The target is a bacterial CHRD domain-containing protein: MTVSLGQQNGSGESGSATLTKVGDRTKVVINLQSSSATAISQPAHIHKGSCAKLDPTPQYALTNVRVGKSTTTVNVKLDDLRKGSYAINVHKSMADLKTYVACGDIGSAKPSPSGGSGGYKY

The starting binder was a nanobody (VHH), numbered here sequentially along its chain: QVQLVESGGGLVRTGGSLRLSCAASGSVDSSYVFKWYRQAPGLQREWIATIINNDETDYASSVEGRFTGSRENEETVYLYLNNLEPEDTAVYYCEVSRWWDPRDYWGQGTQVTVSS

Folding the sequences together gives this model.
């Protein structure tokens, strides 16, 4: 599945993440583009919540984004990430973890509707 | 409130090694991230290492391969300085924070002097 990564805080960084089932684990490949070149290492994590309401405590660590790319196999089933409320978040640098630069919701990232297969307007 | 105390600095010869310590007091738990900085005379403070946990560390290119950070427990980190050069002479500072919290806590610094 493909997750769109939108810029955060006016970073000019955006791209996508590809999530692939690998047995009972998930391979996460981030491709990030910047309006300015970044050679720095950018931390990335999977968090609970959505990009609009992110739990700041990470659930799974991803390899840092370097030259716009990160590849990680995380010990969680893809179906569990899809069924839950999770987001992929990228920090500006290891020196500046407080600034978020890119984020994307895994699956629909809707609030869990109690009344069915999901709210359609969400 | 968090207080940090660095220690382990001193005078060493070129090629020598030191271990710096940073001990935090107060309510520092695993949600806090430790960083190391250094400041040489007449220069700006330079970020050199970040220690989120023992599996999430990174270093400035100027020290990568020579310096290693580790987190002994929630309140204590080390920085191992190896193959020291005169250019490594600086005051070394420890900083701790949570990335969702605007407050940063800094130690007083510990002097490292590398002689030729």
């Amino acid at each position: 599945m493909t997750v769109s990564l939108g810029q955060q805080n006016g970073s000019g960084e955006s791209g996508s993440a590809t999530l692939t089932k690998v047995g009972d684990r998930t391979k996460v490949v981030i491709n990030l583009q910047s309006s300015s070149a970044t050679a720095i290492s950018q931390p990335a994590h999977i968090h609970k919540g959505s990009c609009a309401k992110l739990d700041p405590t990470p659930q799974y660590a991803l390899t840092n984004v370097r030259v716009g790319k990160s590849t990680t196999t995380v010990n969680v089933k893809l179906d569990d990430l899809r069924k839950g409320s999770y987001a992929i978040n990228v920090h500006k640098s290891m020196a500046d973890l407080k600034t978020y630069v890119a984020c994307g919701d895994i699956g629909s990232a809707k609030p869990s509707p109690s009344g069915g297969s999901g709210g359609y307007k969400y | 409130q968090v207080q940090l105390v660095e220690s382990g600095g001193g005078l060493v010869r070129t090629g020598g090694s030191l271990r710096l310590s940073c001990a935090a007091s107060g309510s520092v738990d695993s949600s806090y991230v430790f960083k190391w900085y250094r400041q040489a005379p007449g220069l700006q403070r330079e970020w050199i290492a970040t220690i989120i946990n023992n599996d999430e560390t990174d270093y400035a290119s100027s020290v990568e391969g020579r310096f290693t950070g580790s987190r002994e427990n929630e309140e204590t980190v080390y920085l191992y300085l190896n193959n020291l050069e005169p250019e490594d002479t600086a005051v070394y500072y420890c900083e701790v924070s949570r990335w969702w919290d605007p407050r940063d806590y800094w130690g007083q610094g510990t002097q490292v002097t590398v002689s030729s």

All structures and outcomes below reflect a computed picture of the interface, and none was measured in a laboratory.

## Design 1: Asp58

In the binder's CDR2, aspartate 58 was mutated to glycine. The aspartate had hydrogen-bonded to target Ser41 and rested against target Met94. The design ranked higher and became the parent sequence. Gly58 only grazed Met94, so the contacts do not explain the gain. Removing a charge from beside a hydrophobic side chain may have helped, as may a freer backbone.

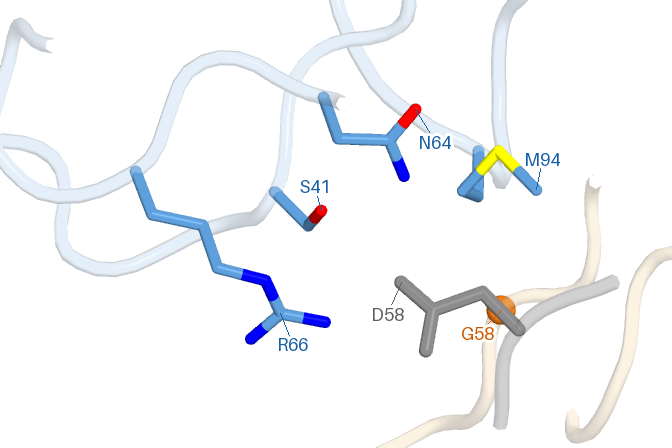
Aspartate 58 to glycine, with the old side chain in gray, the new residue in orange, and target Ser41, Asn64, Arg66 and Met94 in blue. Only one of the repeated predictions is pictured each time, with dashes for its possible hydrogen bonds; the text follows the consensus of the predictions, so the two can differ.

## Design 2: Val33 and Trp100

Valine 33 to glutamate in CDR1 was paired with tryptophan 100 to tyrosine in CDR3. The valine had touched target Leu97, and the tryptophan target Pro56 and Thr57. This pair ranked far lower than the parent sequence. Glu33 still met Leu97, while the tyrosine kept only Pro56. A carboxylate against leucine is plausibly costly, but neither mutation was tested alone.

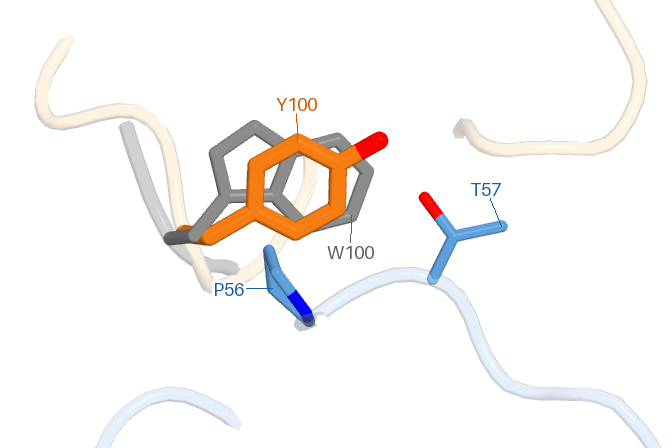
Tryptophan 100 to tyrosine, beside target Pro56 and Thr57.

## Design 3: Thr50 and Trp100

Threonine 50 to tryptophan in CDR2 came with tryptophan 100 to phenylalanine. Thr50 had lain against target Met94 and hydrogen-bonded to its backbone, while Trp100 had contacted target Pro56 and Thr57. The result ranked far lower, and the binder could not be placed reliably. A bulky ring at position 50 would lack the threonine hydroxyl and might crowd Met94, though either mutation could be responsible.

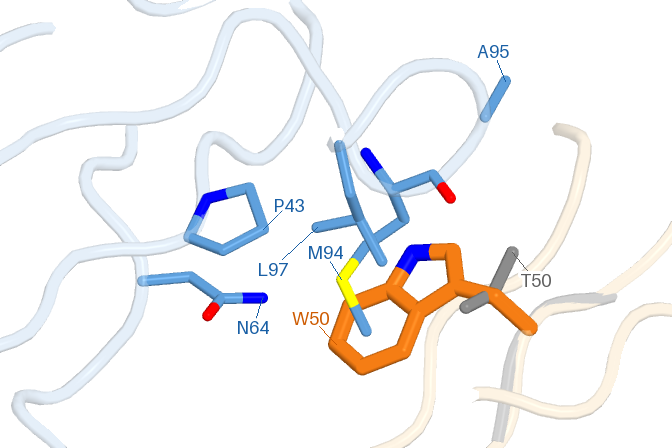
Threonine 50 to tryptophan, overlaid on the parent pose near target Met94, Ala95 and Leu97.

## Design 4: Thr57 and Asp101

The binder received threonine 57 to lysine and aspartate 101 to serine. The threonine had brushed target Asn64 and Met94, and the aspartate's backbone had hydrogen-bonded to target Lys98. Ranking higher, this design became the parent sequence.

Lys57 only skimmed Met94, and Ser101 kept the backbone bond. Binder Arg98 gained its own backbone bond to target Lys98. Binder Trp99 picked up target Thr57 but lost its hydrogen bond to target Pro56 and its packing with target Lys98 and Tyr100. CDR3 may have settled more favorably, but neither mutation can be credited alone.

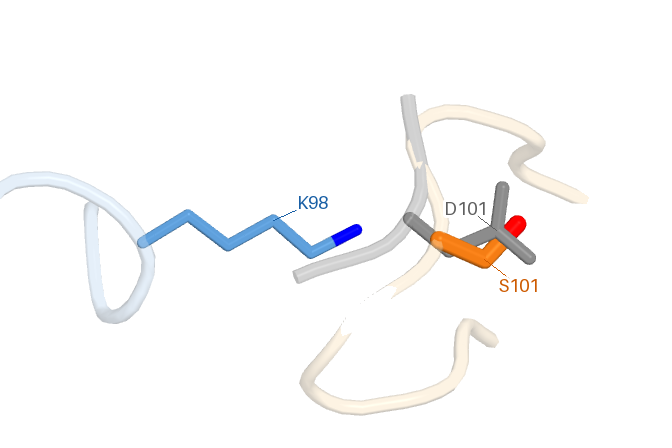
Aspartate 101 to serine, beside target Lys98.

## Design 5: Gly58 and Trp99

Glycine 58 to valine was combined with tryptophan 99 to phenylalanine. Gly58 had scarcely reached target Met94, whereas Trp99 had spread across target His45, Thr57, Pro58, His91 and Leu97. The design ranked far lower, with no dependable placement on the target. It is tempting to blame the smaller ring, but a double mutation cannot establish that.

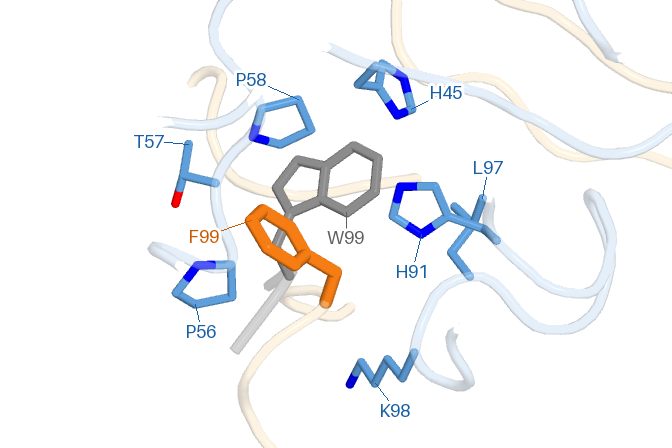
Tryptophan 99 to phenylalanine, overlaid on the parent pose near target His45, Pro58, His91 and Leu97.

## Design 6: Glu56 and Arg98

Next came glutamate 56 to asparagine and arginine 98 to lysine. Glu56 had hydrogen-bonded to target His45 and touched target Ala61, and the arginine's backbone had bonded to target Lys98. Together they ranked lower. Asn56 bonded to target Asn64 instead, the new lysine hardly met target Lys98, and binder Ile52 lost target Leu97. Contacts gained elsewhere apparently did not make up for these losses.

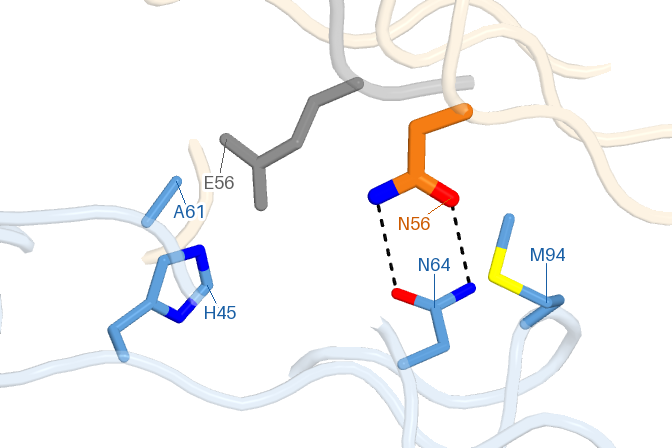
Glutamate 56 to asparagine, with target His45, Ala61, Asn64 and Met94.

## Design 7: Thr50 and Trp99

Threonine 50 to tryptophan returned, now with tryptophan 99 to serine. Thr50 had held target Met94, and Trp99 had covered the patch around target Pro58 and His91. This design ranked far lower and yielded no trustworthy pose. Crowding at one site and lost packing at the other are both plausible, and their effects cannot be separated.

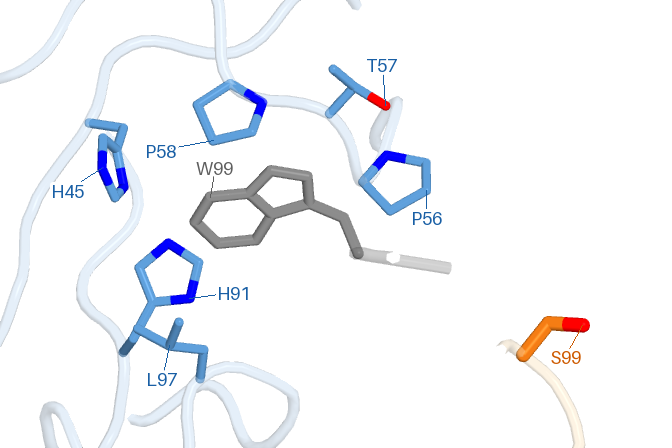
Tryptophan 99 to serine, overlaid on the parent pose near target His45, Pro58, His91 and Leu97.

## Design 8: Lys35 and Trp100

The mutations were lysine 35 to leucine in CDR1 and tryptophan 100 to leucine. Lys35 had hydrogen-bonded to the backbone of target Ala95, and Trp100 had leaned on target Pro56. The pair ranked far lower. Leu35 made only faint contact with Ala95, while Leu100 touched Pro56 and target Lys98. Binder Glu56 lost target Ala61, and binder Arg98 lost its backbone bond. A leucine side chain cannot donate a hydrogen bond as lysine does, which may account for part of the drop.

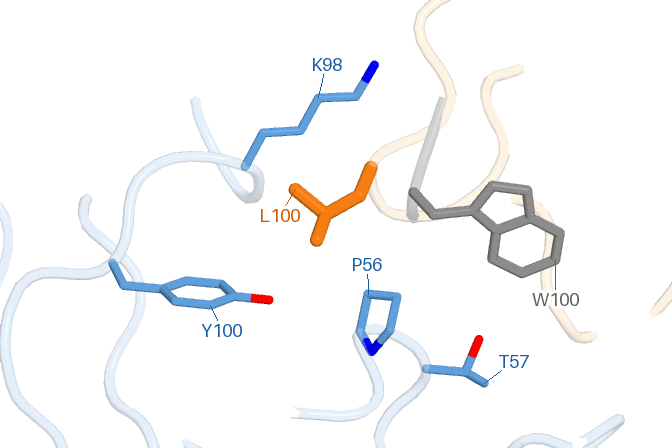
Tryptophan 100 to leucine, with target Pro56, Thr57, Lys98 and Tyr100.

## Design 9: Gly58

Glycine 58 to valine was tried alone, at a site that had merely grazed target Met94. It ranked far lower, with no reliable pose. Valine was therefore enough to cause a drop like that of design 5, leaving the effect of Phe99 unknown. Its branching next to the backbone may have strained this part of CDR2.

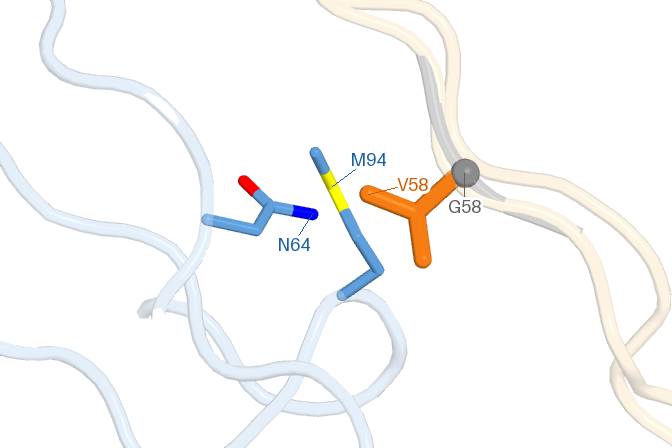
Glycine 58 to valine, overlaid on the parent pose near target Asn64 and Met94.

## Design 10: Gly58 and Trp99

Glycine 58 to phenylalanine accompanied tryptophan 99 to leucine. The glycine had brushed target Met94, and the tryptophan had contacted target His45, Thr57, Pro58, His91 and Leu97. The design ranked about level with the parent sequence, which was kept.

Phe58 lay against target Pro43, Asn64 and Met94, while Leu99 retained only Pro58. Binder Asp104 gained a salt bridge to target Lys98, but binder Val33, Thr50 and Ile52 lost packing on Leu97 or Met94. Gains may have offset losses. In this combination, at least, position 58 accepted a large residue and Trp99 was replaceable.

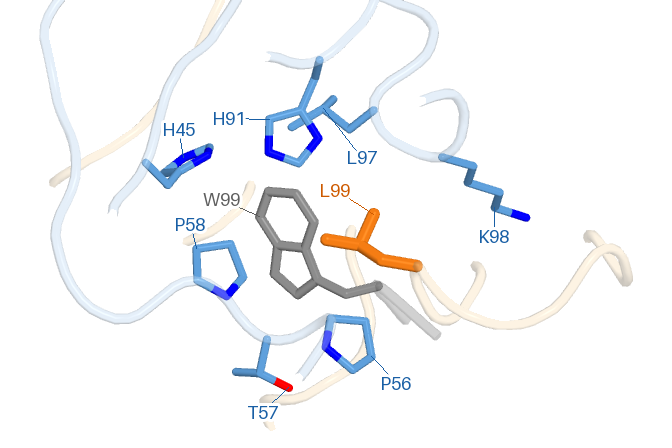
Tryptophan 99 to leucine, with target His45, Pro58, His91 and Leu97.

## Design 11: Glu56

Glutamate 56 to threonine changed only the binder residue that had engaged target His45 and Ala61. A lower ranking followed. Thr56 lost both partners and just skimmed target Asn64 and Met94, and binder Ile52 again lost target Leu97. Together with design 6, this suggests that shorter polar side chains cannot reach His45 as glutamate does.

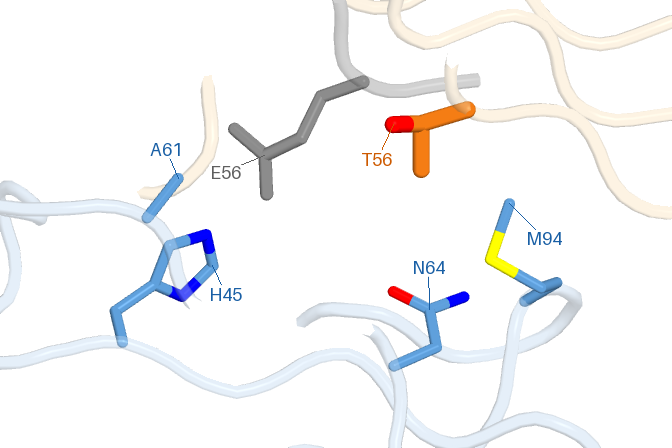
Glutamate 56 to threonine, with target His45, Ala61, Asn64 and Met94.

## Design 12: Gly58

Glycine 58 to threonine added a side chain where the binder had only lightly touched target Met94. The design ranked far lower and could not be positioned with confidence. Threonine and valine both branch at the beta carbon, unlike the aspartate and phenylalanine accommodated here. Shape near the backbone is thus a likelier cause than size.

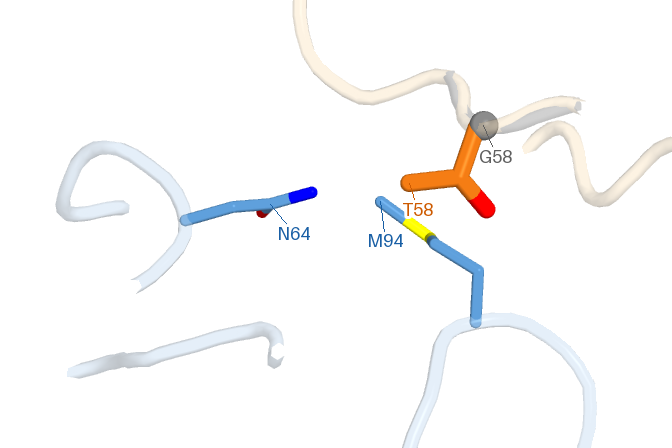
Glycine 58 to threonine, overlaid on the parent pose near target Asn64 and Met94.

## Design 13: Ser97 and Trp100

Within CDR3, serine 97 to methionine was joined by tryptophan 100 to glycine. The serine had hardly reached target Lys98, and the tryptophan had rested on target Pro56. This design ranked higher, and both mutations entered the parent sequence.

Met97 packed against target Leu97 and Lys98, while Gly100 only grazed Pro56. Binder Asp104 formed a salt bridge with Lys98, although binder Arg98 lost its backbone bond and Trp99 lost target His45. Methionine's flexible, nonpolar chain suits leucine and the hydrocarbon stretch of lysine, and glycine may have let the loop adjust. Their separate contributions are unknown.

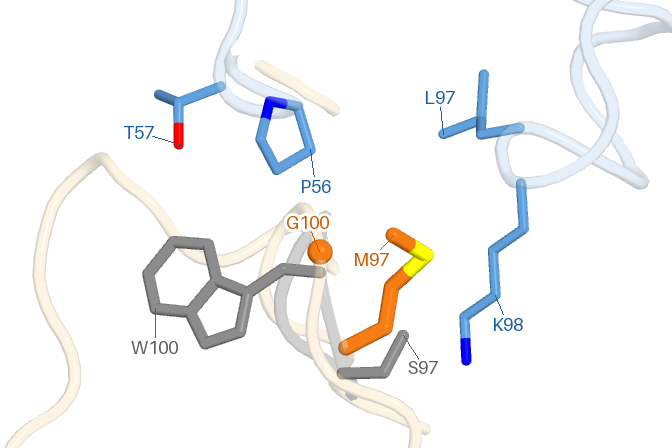
Serine 97 to methionine and tryptophan 100 to glycine, with target Pro56, Thr57, Leu97 and Lys98.

## Design 14: Pro102

Proline 102 to glutamate altered a CDR3 residue in marginal contact with target Lys98. The ranking was essentially unchanged, and the mutation was not kept. Glu102 stayed just as marginal and formed no salt bridge, perhaps because binder Asp104 already paired with that lysine.

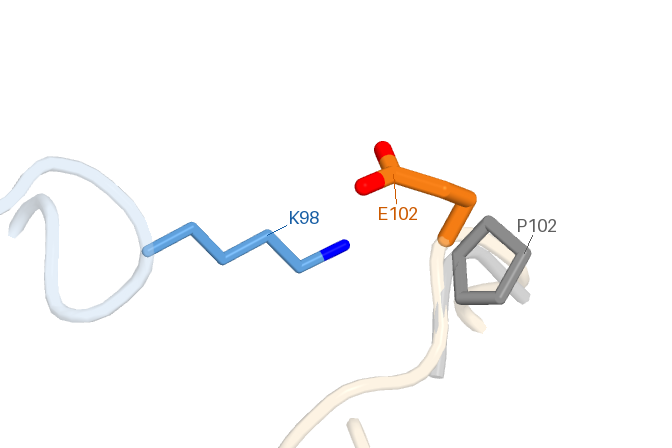
Proline 102 to glutamate, beside target Lys98.

## Design 15: Arg98 and Pro102

Arginine 98 to lysine was tried with proline 102 to glutamate. The arginine now had no stable target contact, and the proline had brushed target Lys98. The design ranked about the same, so the parent sequence stood. The new lysine found no steady partner and Glu102 remained peripheral, which probably explains the tolerance.

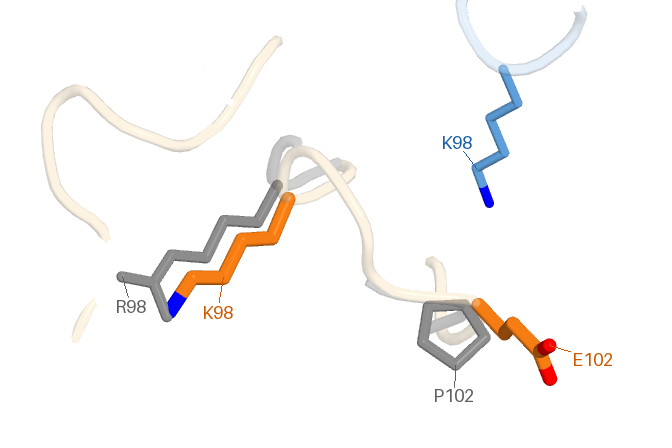
Arginine 98 to lysine and proline 102 to glutamate, with target Lys98.

## Design 16: Ile52 and Glu56

CDR2 received isoleucine 52 to glycine and glutamate 56 to tyrosine. Ile52 had sat against target Met94 and Leu97, and Glu56 had engaged target His45 and Ala61. The outcome was a far lower ranking. Gly52 made no lasting contact, while Tyr56 packed against target Pro43, Met94 and Leu97 without bonding to His45. The ring apparently could not replace both the isoleucine's packing and the glutamate's hydrogen bond.

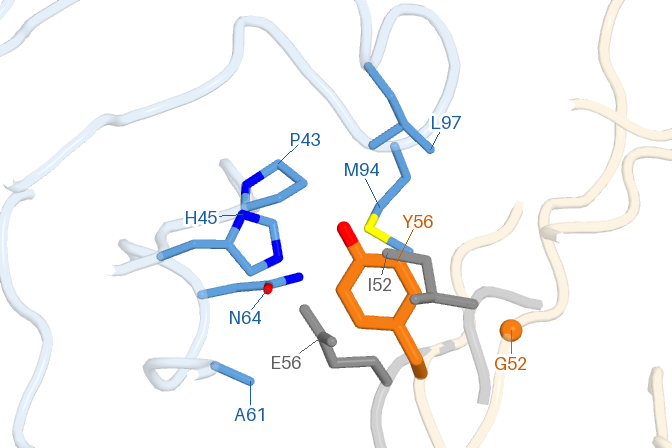
Isoleucine 52 to glycine and glutamate 56 to tyrosine, with target Pro43, His45, Met94 and Leu97.

## Design 17: Asp55 and Pro102

Aspartate 55 to glutamate in CDR2 was combined with proline 102 to glutamate. Asp55 had lacked a consistent target contact, and Pro102 had skimmed target Lys98. The design ranked on a par with the parent sequence and was not adopted. Neither residue gained a contact, suggesting that both lay outside the core of the interface.

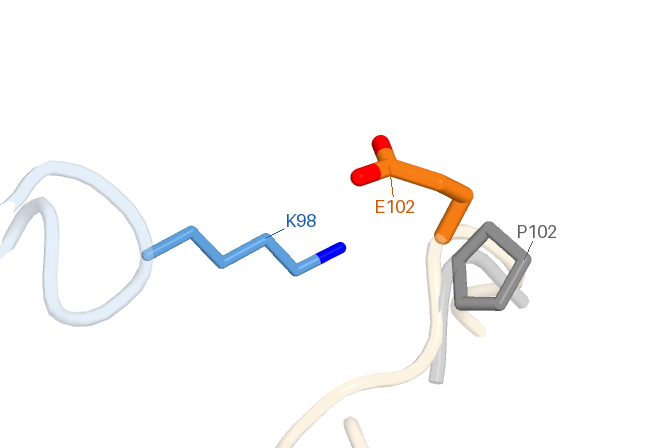
Proline 102 to glutamate, shown with target Lys98.

## What this target favors

Design 13 was the best overall, ranking far higher than the start and giving a confident predicted interface. It carried threonine 57 to lysine, aspartate 58 to glycine, serine 97 to methionine, tryptophan 100 to glycine and aspartate 101 to serine.

Its sequence was: QVQLVESGGGLVRTGGSLRLSCAASGSVDSSYVFKWYRQAPGLQREWIATIINNDEKGYASSVEGRFTGSRENEETVYLYLNNLEPEDTAVYYCEVMRWGSPRDYWGQGTQVTVSS

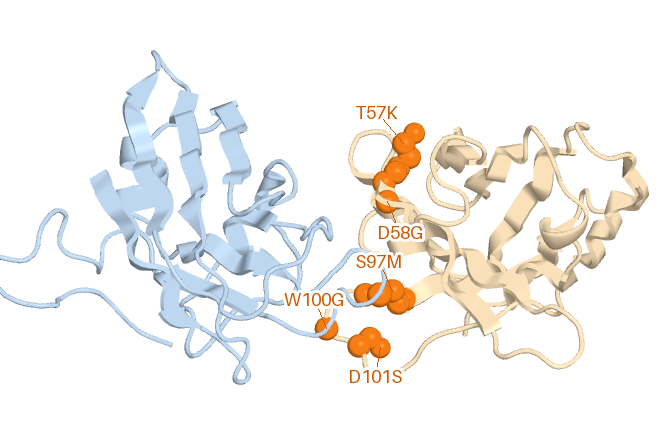
The final complex, with the target in pale blue, the binder in pale orange and side chains that differ from the start as orange spheres.

The predictions favor nonpolar cover for target Met94, Ala95 and Leu97, supplied by binder Val33, framework Trp47, Ile52 and Met97. Around this patch they favor polar side chains with the reach to form hydrogen bonds: Lys35 and Thr50 to the target backbone, and Glu56 to target His45. In CDR3, the backbone of Ser101 and the carboxylate of Asp104 held target Lys98. Trp99 covered the surface around target Pro58 and His91, although leucine served there when paired with Phe58.

The clearest things to avoid, according to the predictions, are beta-branched residues at binder position 58, where glycine was favored, and short polar replacements for Glu56. A charge at 33, leucine at 35, tryptophan at 50 and glycine at 52 also appear unfavorable, though each was seen only alongside another mutation. The substitutions tried at binder positions 55, 98 and 102 made little difference to the final parent sequence.